# Side-chain swaps in a nanobody directed at a DUF6968 protein

A phenylalanine on a target loop offered its ring to two of the starting nanobody's binding loops. Near it lay an aspartate and a strand with backbone groups free for hydrogen bonding, and the site continued across a helix bearing both nonpolar and charged side chains. The target was a DUF6968 domain-containing protein from Pseudonocardiaceae, and the binder was a 126-residue nanobody (VHH).

Target sequence: MDEHFPTEVVASRKLVGPNGPITVSIGRPRPFDETDPEGDHHCPVRIEGLEEDPVDLSVAGVDSLQALILALGAIGDRVGSARQDLSFLGRPELGLLASQRVSPESTVLSVRMSTA

Starting nanobody: QVQLVESGGGPVEAGGSLRLSCAASGRFHISQTFAWFRQAPGKEREFLSVLAWNTGRTSIADSVKGRFTMSRDPAKITVYLQMNGLKPEDTAVYYCAARIGYLIRKPDDPKYYDDWGQGTQVTVSS

A model of the two together, with the target as the first chain:
């Protein structure tokens, strides 16, 4: 188990999959260089239960906000790429972000979720 | 899935330079991470460098630090490996690899990369 990952979970979601529960965790963004707190950041993500081993990744951003936003996108893309029959609260809508590249330098992040 | 196509390899004399390119296409994620590996005959794949696409942050293996540099061109969705001071022991097939997210630990483990190119041959003559 990687003790650095995530060291401080700020949000999570539990999904139900064909092989049991899946837990997605997102941690507090941290500077790549702790001596430069204004520099670029990484945002840690762990996905348990999706694959045989936990999926650990950290998403880079030019600041903490970009790292966090892109980490949410990476979660949705990684979960979606597994092509499993997943549900959240009994529904197929997982409420995760999906990314779509609209140009070489820009991406739209979107989510569909029930609000009723 | 990202499709990766390496180019720029070929024969080169010792001491020379080459710049390898890896063009990415397909379902590209802005938080994509790219890496260069190489594999000499009879050896395991060797990690060379990694780049976080959205920031341009790079890390390079100690064995080639000072000689190899990784970079990117956002407009072309392409990463590069600039290789200087080439030696016969740099002869190998060079691979571009990609994954979503940056590995803080074990960026050198090939099993964590989801997409691979077919490779480009670099042959360094003495």
């Amino acid at each position: 188990m990687d003790e650095h990952f995530p060291t401080e979970v700020v949000a999570s979601r539990k999904l139900v999959g064909p092989n049991g529960p899946i837990t997605v965790s997102i941690g507090r963004p941290r500077p790549f260089d702790e001596t430069d707190p204004e520099g670029d950041h990484h945002c840690p993500v762990r996905i348990e239960g999706l694959e045989e081993d936990p999926v650990d990744l950290s998403v880079a951003g030019v600041d903490s906000l970009q790292a966090l936003i892109l980490a949410l996108g990476a979660i949705g893309d990684r979960v979606g790429s597994a092509r499993q029959d997943l549900s959240f609260l009994g529904r197929p809508e997982l409420g995760l972000l999906a990314s779509q590249r609209v140009s070489p330098e820009s991406t739209v992040l979107s989510v569909r979720m029930s609000t009723a | 899935q990202v499709q990766l196509v390496e180019s720029g390899g070929g024969p080169v004399e010792a001491g020379g330079s080459l710049r390898l390119s890896c063009a990415a296409s397909g379902r590209f994620h802005i938080s994509q991470t790219f890496a260069w590996f190489r594999q000499a005959p009879g050896k395991e794949r060797e990690f060379l460098s990694v780049l976080a696409w959205n920031t341009g942050r790079t890390s390079i293996a100690d064995s080639v630090k000072g000689r190899f540099t990784m970079s990117r061109d956002p407009a072309k969705i392409t990463v590069y490996l600039q290789m200087n001071g080439l030696k016969p022991e740099d002869t190998a097939v060079y691979y571009c690899a990609a994954r979503i997210g940056y590995l803080i630990r074990k960026p050198d483990d090939p099993k964590y990369y989801d997409d691979w190119g077919q490779g480009t041959q670099v042959t360094v003559s003495s």

All structures and binding outcomes here came from computational prediction, and none was measured. Residues were numbered sequentially along each chain, without an antibody numbering scheme. Each step was made on, and compared with, the best design up to that point, called the parent sequence.

## 1. Lysine in place of Arg57

For lysine in place of binder Arg57, the model predicted impaired binding. This CDR2 arginine had rested against target Phe32 while forming a salt bridge with target Asp40, and the lysine variant could not be placed reliably on the target. Lysine retained the charge but lacked the flat guanidinium group, which may have been better suited to meeting a ring and a carboxylate at once. The swap was dropped.

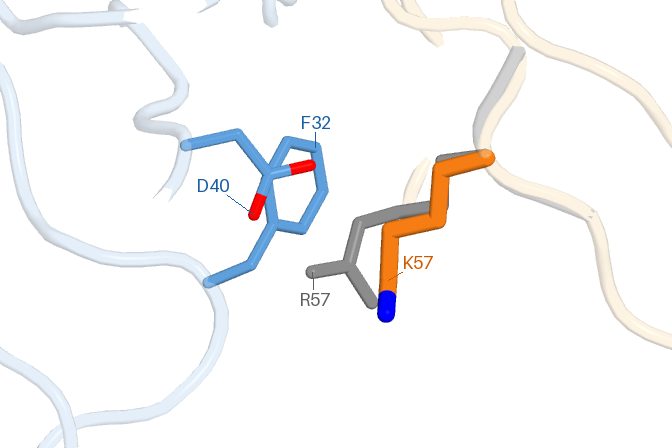
Lysine (orange) in place of binder Arg57 (gray), with the variant laid onto the earlier pose and target Phe32 and Asp40 in blue. These views use one predicted model apiece and draw its polar contacts as dashes; the text goes by what most predictions agree on, which may be fewer bonds.

## 2. Phenylalanine in place of Arg57

Predicted affinity with phenylalanine in place of binder Arg57 turned out lower. Again, no dependable binding arrangement emerged. An aromatic ring could in principle have met target Phe32, but it offered no charge to target Asp40, a plausible reason for the decline. Arginine stayed.

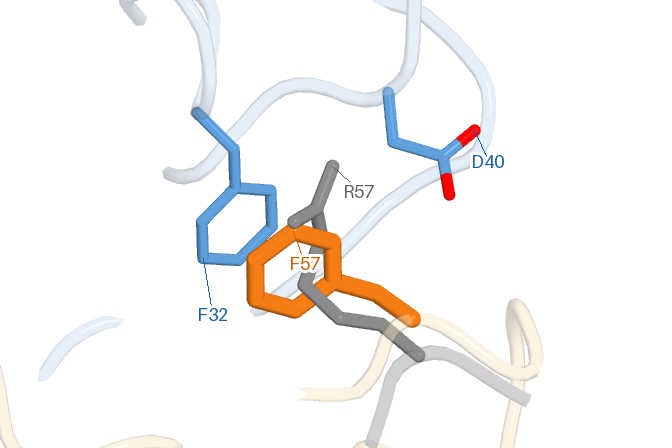
Phenylalanine in place of binder Arg57, shown with target Phe32 and Asp40.

## 3. Lysine in place of Arg27

Against the target, lysine in place of binder Arg27 made for an essentially unchanged binder in the prediction. The CDR1 arginine had formed a salt bridge with Asp77 on the target helix, whereas lysine found no lasting partner. Salt bridges from binder Arg105 to target Asp2 and from binder Asp114 to target Arg78 also disappeared. These ion pairs apparently contributed little, as is common where water competes for the charges. The parent sequence was retained.

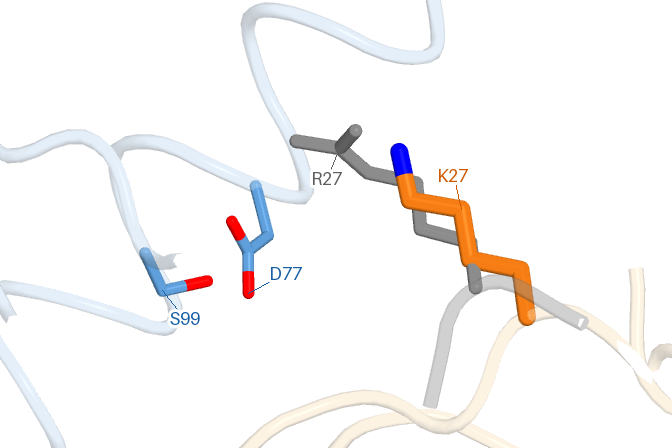
Lysine in place of binder Arg27, shown with target Asp77 and Ser99.

## 4. Asparagine in place of Ser31, glutamate in place of Leu103

With asparagine in place of Ser31 and glutamate in place of Leu103, the binder was predicted to hold the target about as tightly. In CDR1, Asn31 preserved the contact with target Val59 and added a hydrogen bond to the backbone of target Leu70. In CDR3, Glu103 only grazed target Asp56, as leucine had. The salt bridges to target Asp2 and Arg78 were lost, so gains and losses may have been small or may have cancelled. Neither swap was kept.

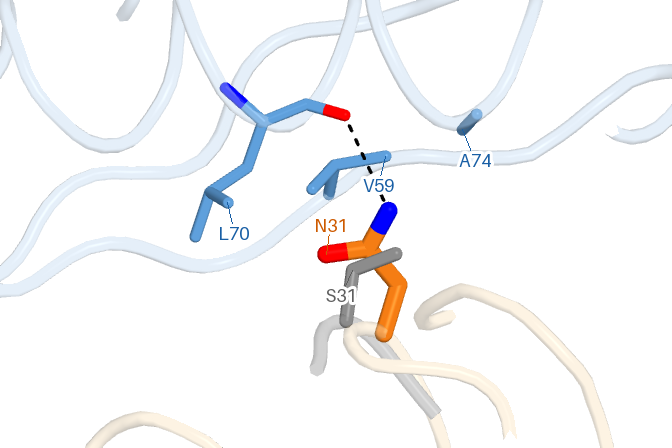
Asparagine in place of binder Ser31, shown with target Val59, Leu70 and Ala74.

## 5. Tyrosine in place of Ile100, alanine in place of Ile104

For the variant with tyrosine in place of Ile100 and alanine in place of Ile104, the computed verdict was an impaired binder. Both positions lay in CDR3, where Ile100 had leaned on target Ala74 and Ile104 on target His42 and Ser58. The variant's placement was uncertain. Tyrosine might have crowded the helix, or alanine might have removed useful packing, but the effects could not be separated. Both swaps were discarded.

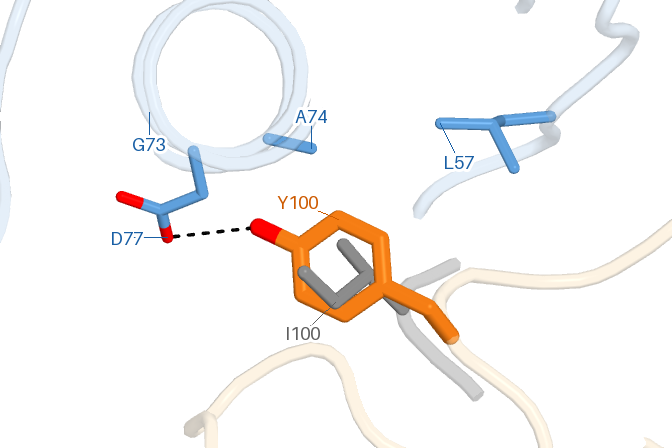
Tyrosine in place of binder Ile100, shown with target Leu57, Gly73, Ala74 and Asp77.

## 6. Asparagine in place of Arg57, lysine in place of Arg99

For asparagine in place of binder Arg57 and lysine in place of binder Arg99, the model returned roughly unaltered binding. The nanobody, however, docked differently. Asn57 had no persistent contact. In CDR3, Arg99 had sat near the like charge of target Arg78, whereas Lys99 lay against target Phe32, Ser58 and Ala60 and hydrogen-bonded to Ser58. The new arrangement may have compensated for losing Arg57, so it did not show that residue to be dispensable in the original one. The parent sequence stood.

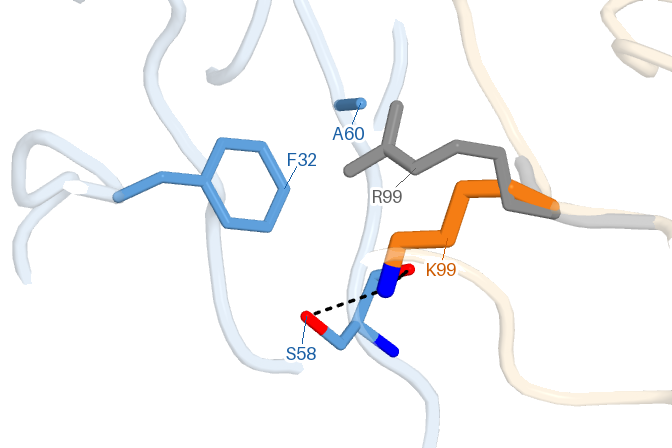
Lysine in place of binder Arg99, with the old binder laid onto the new pose beside target Phe32, Ser58 and Ala60.

## 7. Leucine in place of Ile100

Computed affinity with leucine in place of binder Ile100 came out higher. Leucine maintained contact with target Ala74 and also reached Arg78, one helical turn further along. Elsewhere, binder Ile30 gained target Glu105 and Ser106, binder Trp53 hydrogen-bonded to the backbone of target Pro104, and binder Ile30 and Asn54 left target Leu70. Moving the side-chain branch outward probably fitted the helix better and let neighbouring loops resettle. Leu100 entered the parent sequence.

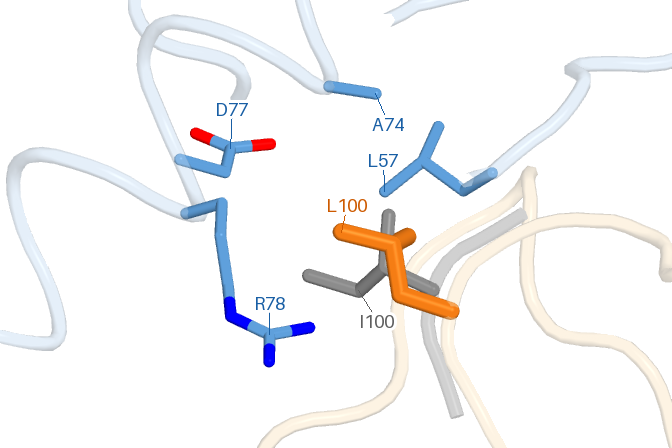
Leucine in place of binder Ile100, shown with target Leu57, Ala74, Asp77 and Arg78.

## 8. Phenylalanine in place of Tyr102

Phenylalanine in place of Tyr102, in CDR3, made for a binder of about the same predicted strength. Both residues touched target Phe32 and shared a backbone hydrogen bond with target Ser58. Without its hydroxyl, the ring also lay against target His42, Ser58, Val59 and Ala60, while binder Ile104 lost contact with target Phe32. The wider footprint brought no clear benefit, and the swap was not adopted at this step.

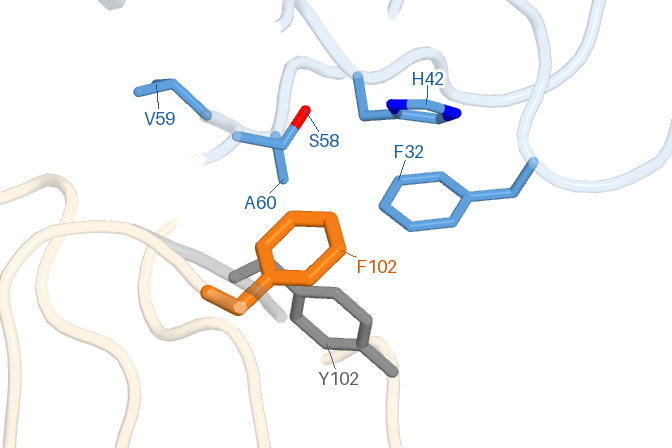
Phenylalanine in place of binder Tyr102, shown with target Phe32, His42, Ser58, Val59 and Ala60.

## 9. Tyrosine in place of Gln32, phenylalanine in place of Tyr102

With tyrosine in place of Gln32 and phenylalanine in place of Tyr102, the modelled binder appeared to bind more tightly. Phe102 made the same contacts as in step 8, and binder Phe28 lost a backbone hydrogen bond to target Arg101. Because Phe102 alone had been neutral, the gain pointed to binder Tyr32, by itself or together with Phe102. Neither glutamine nor tyrosine at this CDR1 position consistently touched the target, so the contacts did not explain the result. Both swaps were carried forward.

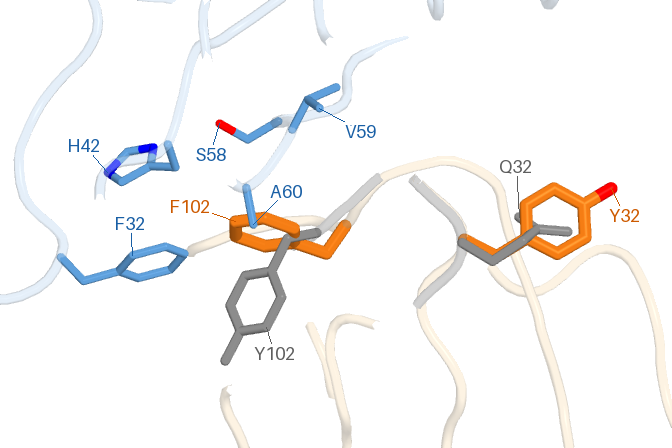
Phenylalanine in place of binder Tyr102 and tyrosine in place of binder Gln32, shown with target Phe32, His42, Ser58, Val59 and Ala60.

## 10. Isoleucine in place of Ala52

The variant with isoleucine in place of Ala52 was judged an improved binder in the prediction. The CDR2 alanine had only brushed target Ala60, but isoleucine extended to target Phe32, plausibly covering more of the ring with nonpolar surface. Nearby, binder Thr55 gained contact with target Asp40 and lost it with target Val62. Ile52 was kept.

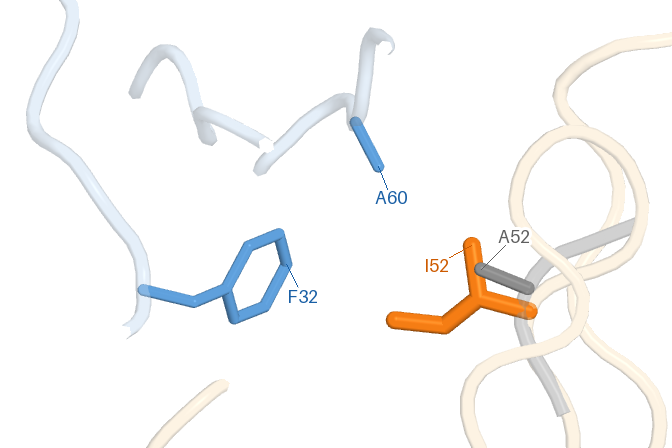
Isoleucine in place of binder Ala52, shown with target Phe32 and Ala60.

## 11. Valine in place of Thr55

Model output for valine in place of binder Thr55 indicated improved binding. This CDR2 threonine had sat against target Asp40, Ala60 and Gly61, and valine held those contacts while recovering target Val62. Exchanging a hydroxyl for a methyl group preserved the shape and probably suited this largely nonpolar patch. Val55 joined the parent sequence.

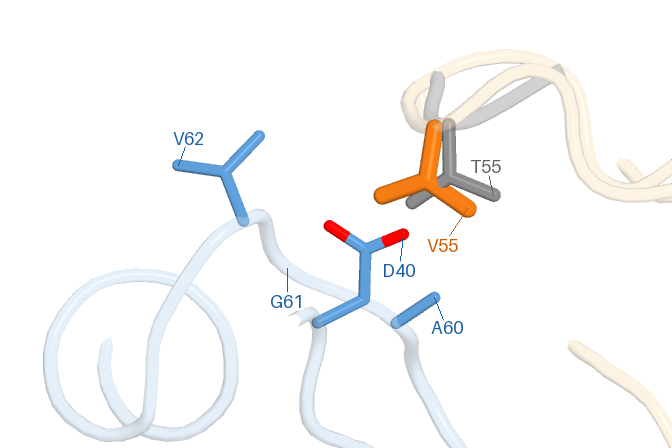
Valine in place of binder Thr55, shown with target Asp40, Ala60, Gly61 and Val62.

## 12. Serine in place of Thr33, threonine in place of Lys106

Expected affinity rose with serine in place of binder Thr33 and threonine in place of binder Lys106. Neither position, in CDR1 and CDR3 respectively, made a stable target contact before or after. Binder Phe28 gained contact with target Ser103, and binder Leu103 eased away from target Asp56. An indirect effect on loop shape was possible, but the contacts gave no clear explanation and neither swap could be credited alone. Both were retained.

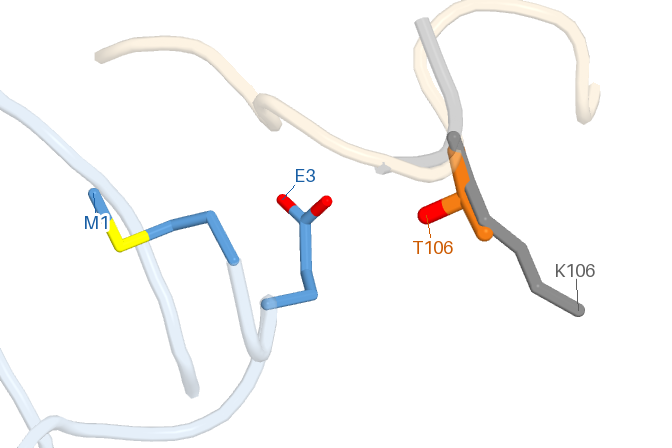
Threonine in place of binder Lys106, shown with target Met1 and Glu3.

## 13. Leucine in place of Arg57

Against the target, leucine in place of Arg57 made for a worse binder, as modelled. Leucine still touched target Phe32 but gave up both the packing and the salt bridge with target Asp40. As in step 2, a nonpolar side chain seemed unable to do all that arginine did. The swap was rejected.

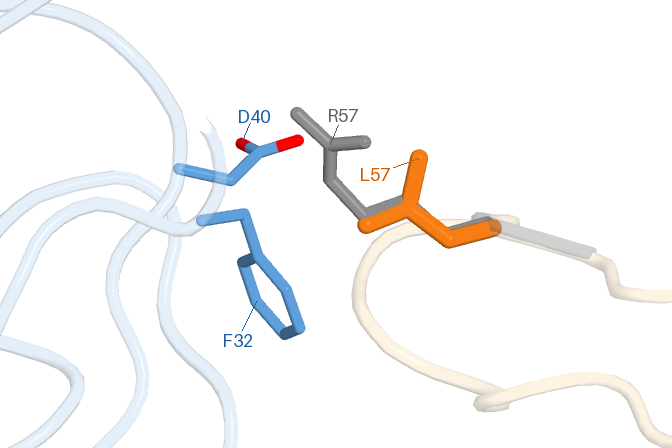
Leucine in place of binder Arg57, shown with target Phe32 and Asp40.

## 14. Histidine in place of Leu100

With histidine in place of Leu100, the binder was predicted to bind less tightly. Histidine stayed on target Ala74 but met Asp77 instead of Arg78. Binder His29 lost its hydrogen bond to target Asp77, binder Phe28 left target Ser103, and binder Ile30 traded target Thr107 for Leu70. Despite some new contacts elsewhere, the polar ring may have fitted the helix less well and unsettled CDR1. Leucine remained.

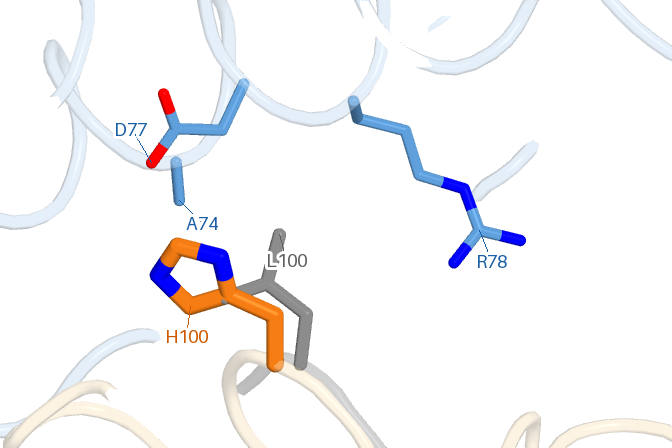
Histidine in place of binder Leu100, shown with target Ala74, Asp77 and Arg78.

## 15. Arginine in place of Leu103

For arginine in place of Leu103, the predicted verdict was an equivalent binder. The CDR3 leucine had made only glancing contact with target Asp56 and Leu57. Arginine formed a salt bridge with target Glu3 and a hydrogen bond to the backbone of target Asp56, and binder Thr106 also hydrogen-bonded to that glutamate. The cost of shedding water and ordering the target's N-terminus may have offset these additions. The parent sequence was unchanged.

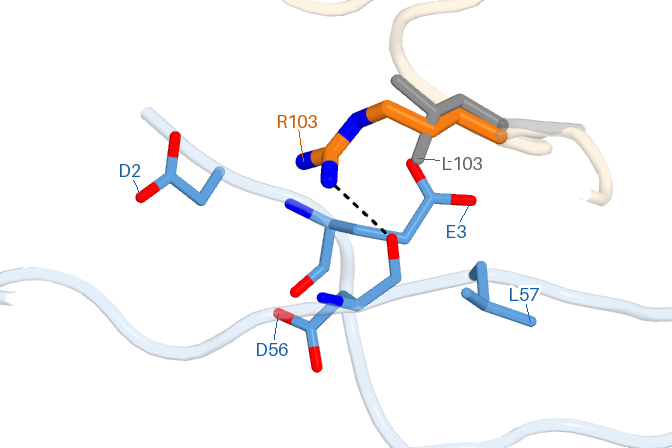
Arginine in place of binder Leu103, shown with target Asp2, Glu3, Asp56 and Leu57.

## 16. Glutamate in place of Arg57

For glutamate in place of binder Arg57, the model predicted severely impaired binding. Glutamate kept none of arginine's hold on target Phe32 and Asp40. The nanobody shifted, separating binder Phe28 from target Ser103 and Pro104, and binder Ile30 from target Glu105. Reversing the charge probably turned attraction to Asp40 into repulsion, consistent with a larger loss than leucine had caused. The swap was discarded.

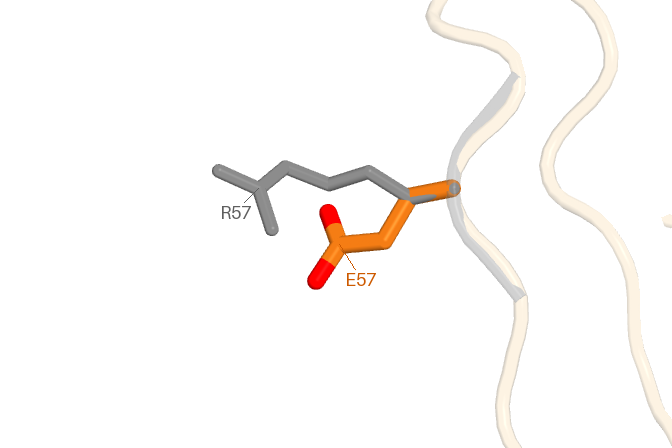
Glutamate in place of binder Arg57, with the old binder laid onto the new pose and no target residue close enough to be drawn.

## The final design and what the target favored

The best design came from step 12 and was predicted to bind far better than the starting nanobody, through a confidently modelled interface. It carried Tyr32, Ser33, Ile52, Val55, Leu100, Phe102 and Thr106.

Final nanobody: QVQLVESGGGPVEAGGSLRLSCAASGRFHISYSFAWFRQAPGKEREFLSVLIWNVGRTSIADSVKGRFTMSRDPAKITVYLQMNGLKPEDTAVYYCAARLGFLIRTPDDPKYYDDWGQGTQVTVSS

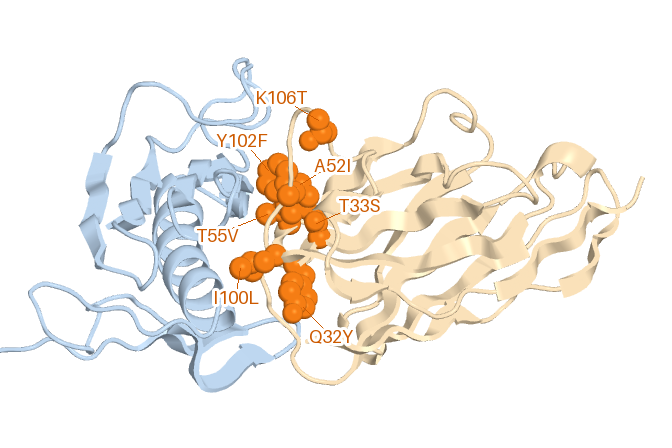
The final complex, with the target in pale blue, the binder in pale orange and side chains that differed from the start as orange spheres.

The predictions favored nonpolar coverage of target Phe32 and the stretch from Ser58 to Val62, with isoleucine at binder position 52 and valine at 55. Either aromatic residue tried at binder position 102 met Phe32 and preserved the backbone pairing with Ser58. Binder position 57 called for arginine, which engaged target Phe32 and Asp40 together, and position 100 for leucine against target Ala74 and Arg78. Binder Phe28, Ile30 and Trp53 lay along target Ser103 to Thr107, and binder His29 bonded to target Asp77 and Ser99, although none of these was varied. Some gains also accompanied swaps with no direct target contact.

The predictions disfavored lysine or nonpolar residues at binder position 57, and glutamate most of all. They also disfavored histidine at 100, and tyrosine there combined with alanine at 104. Salt bridges gained or lost at target Asp2, Glu3, Asp77 and Arg78 made little difference. Overall, the models favored a binder that kept its arginine on target Asp40 and fitted aliphatic side chains closely to the neighbouring loop, strand and helix.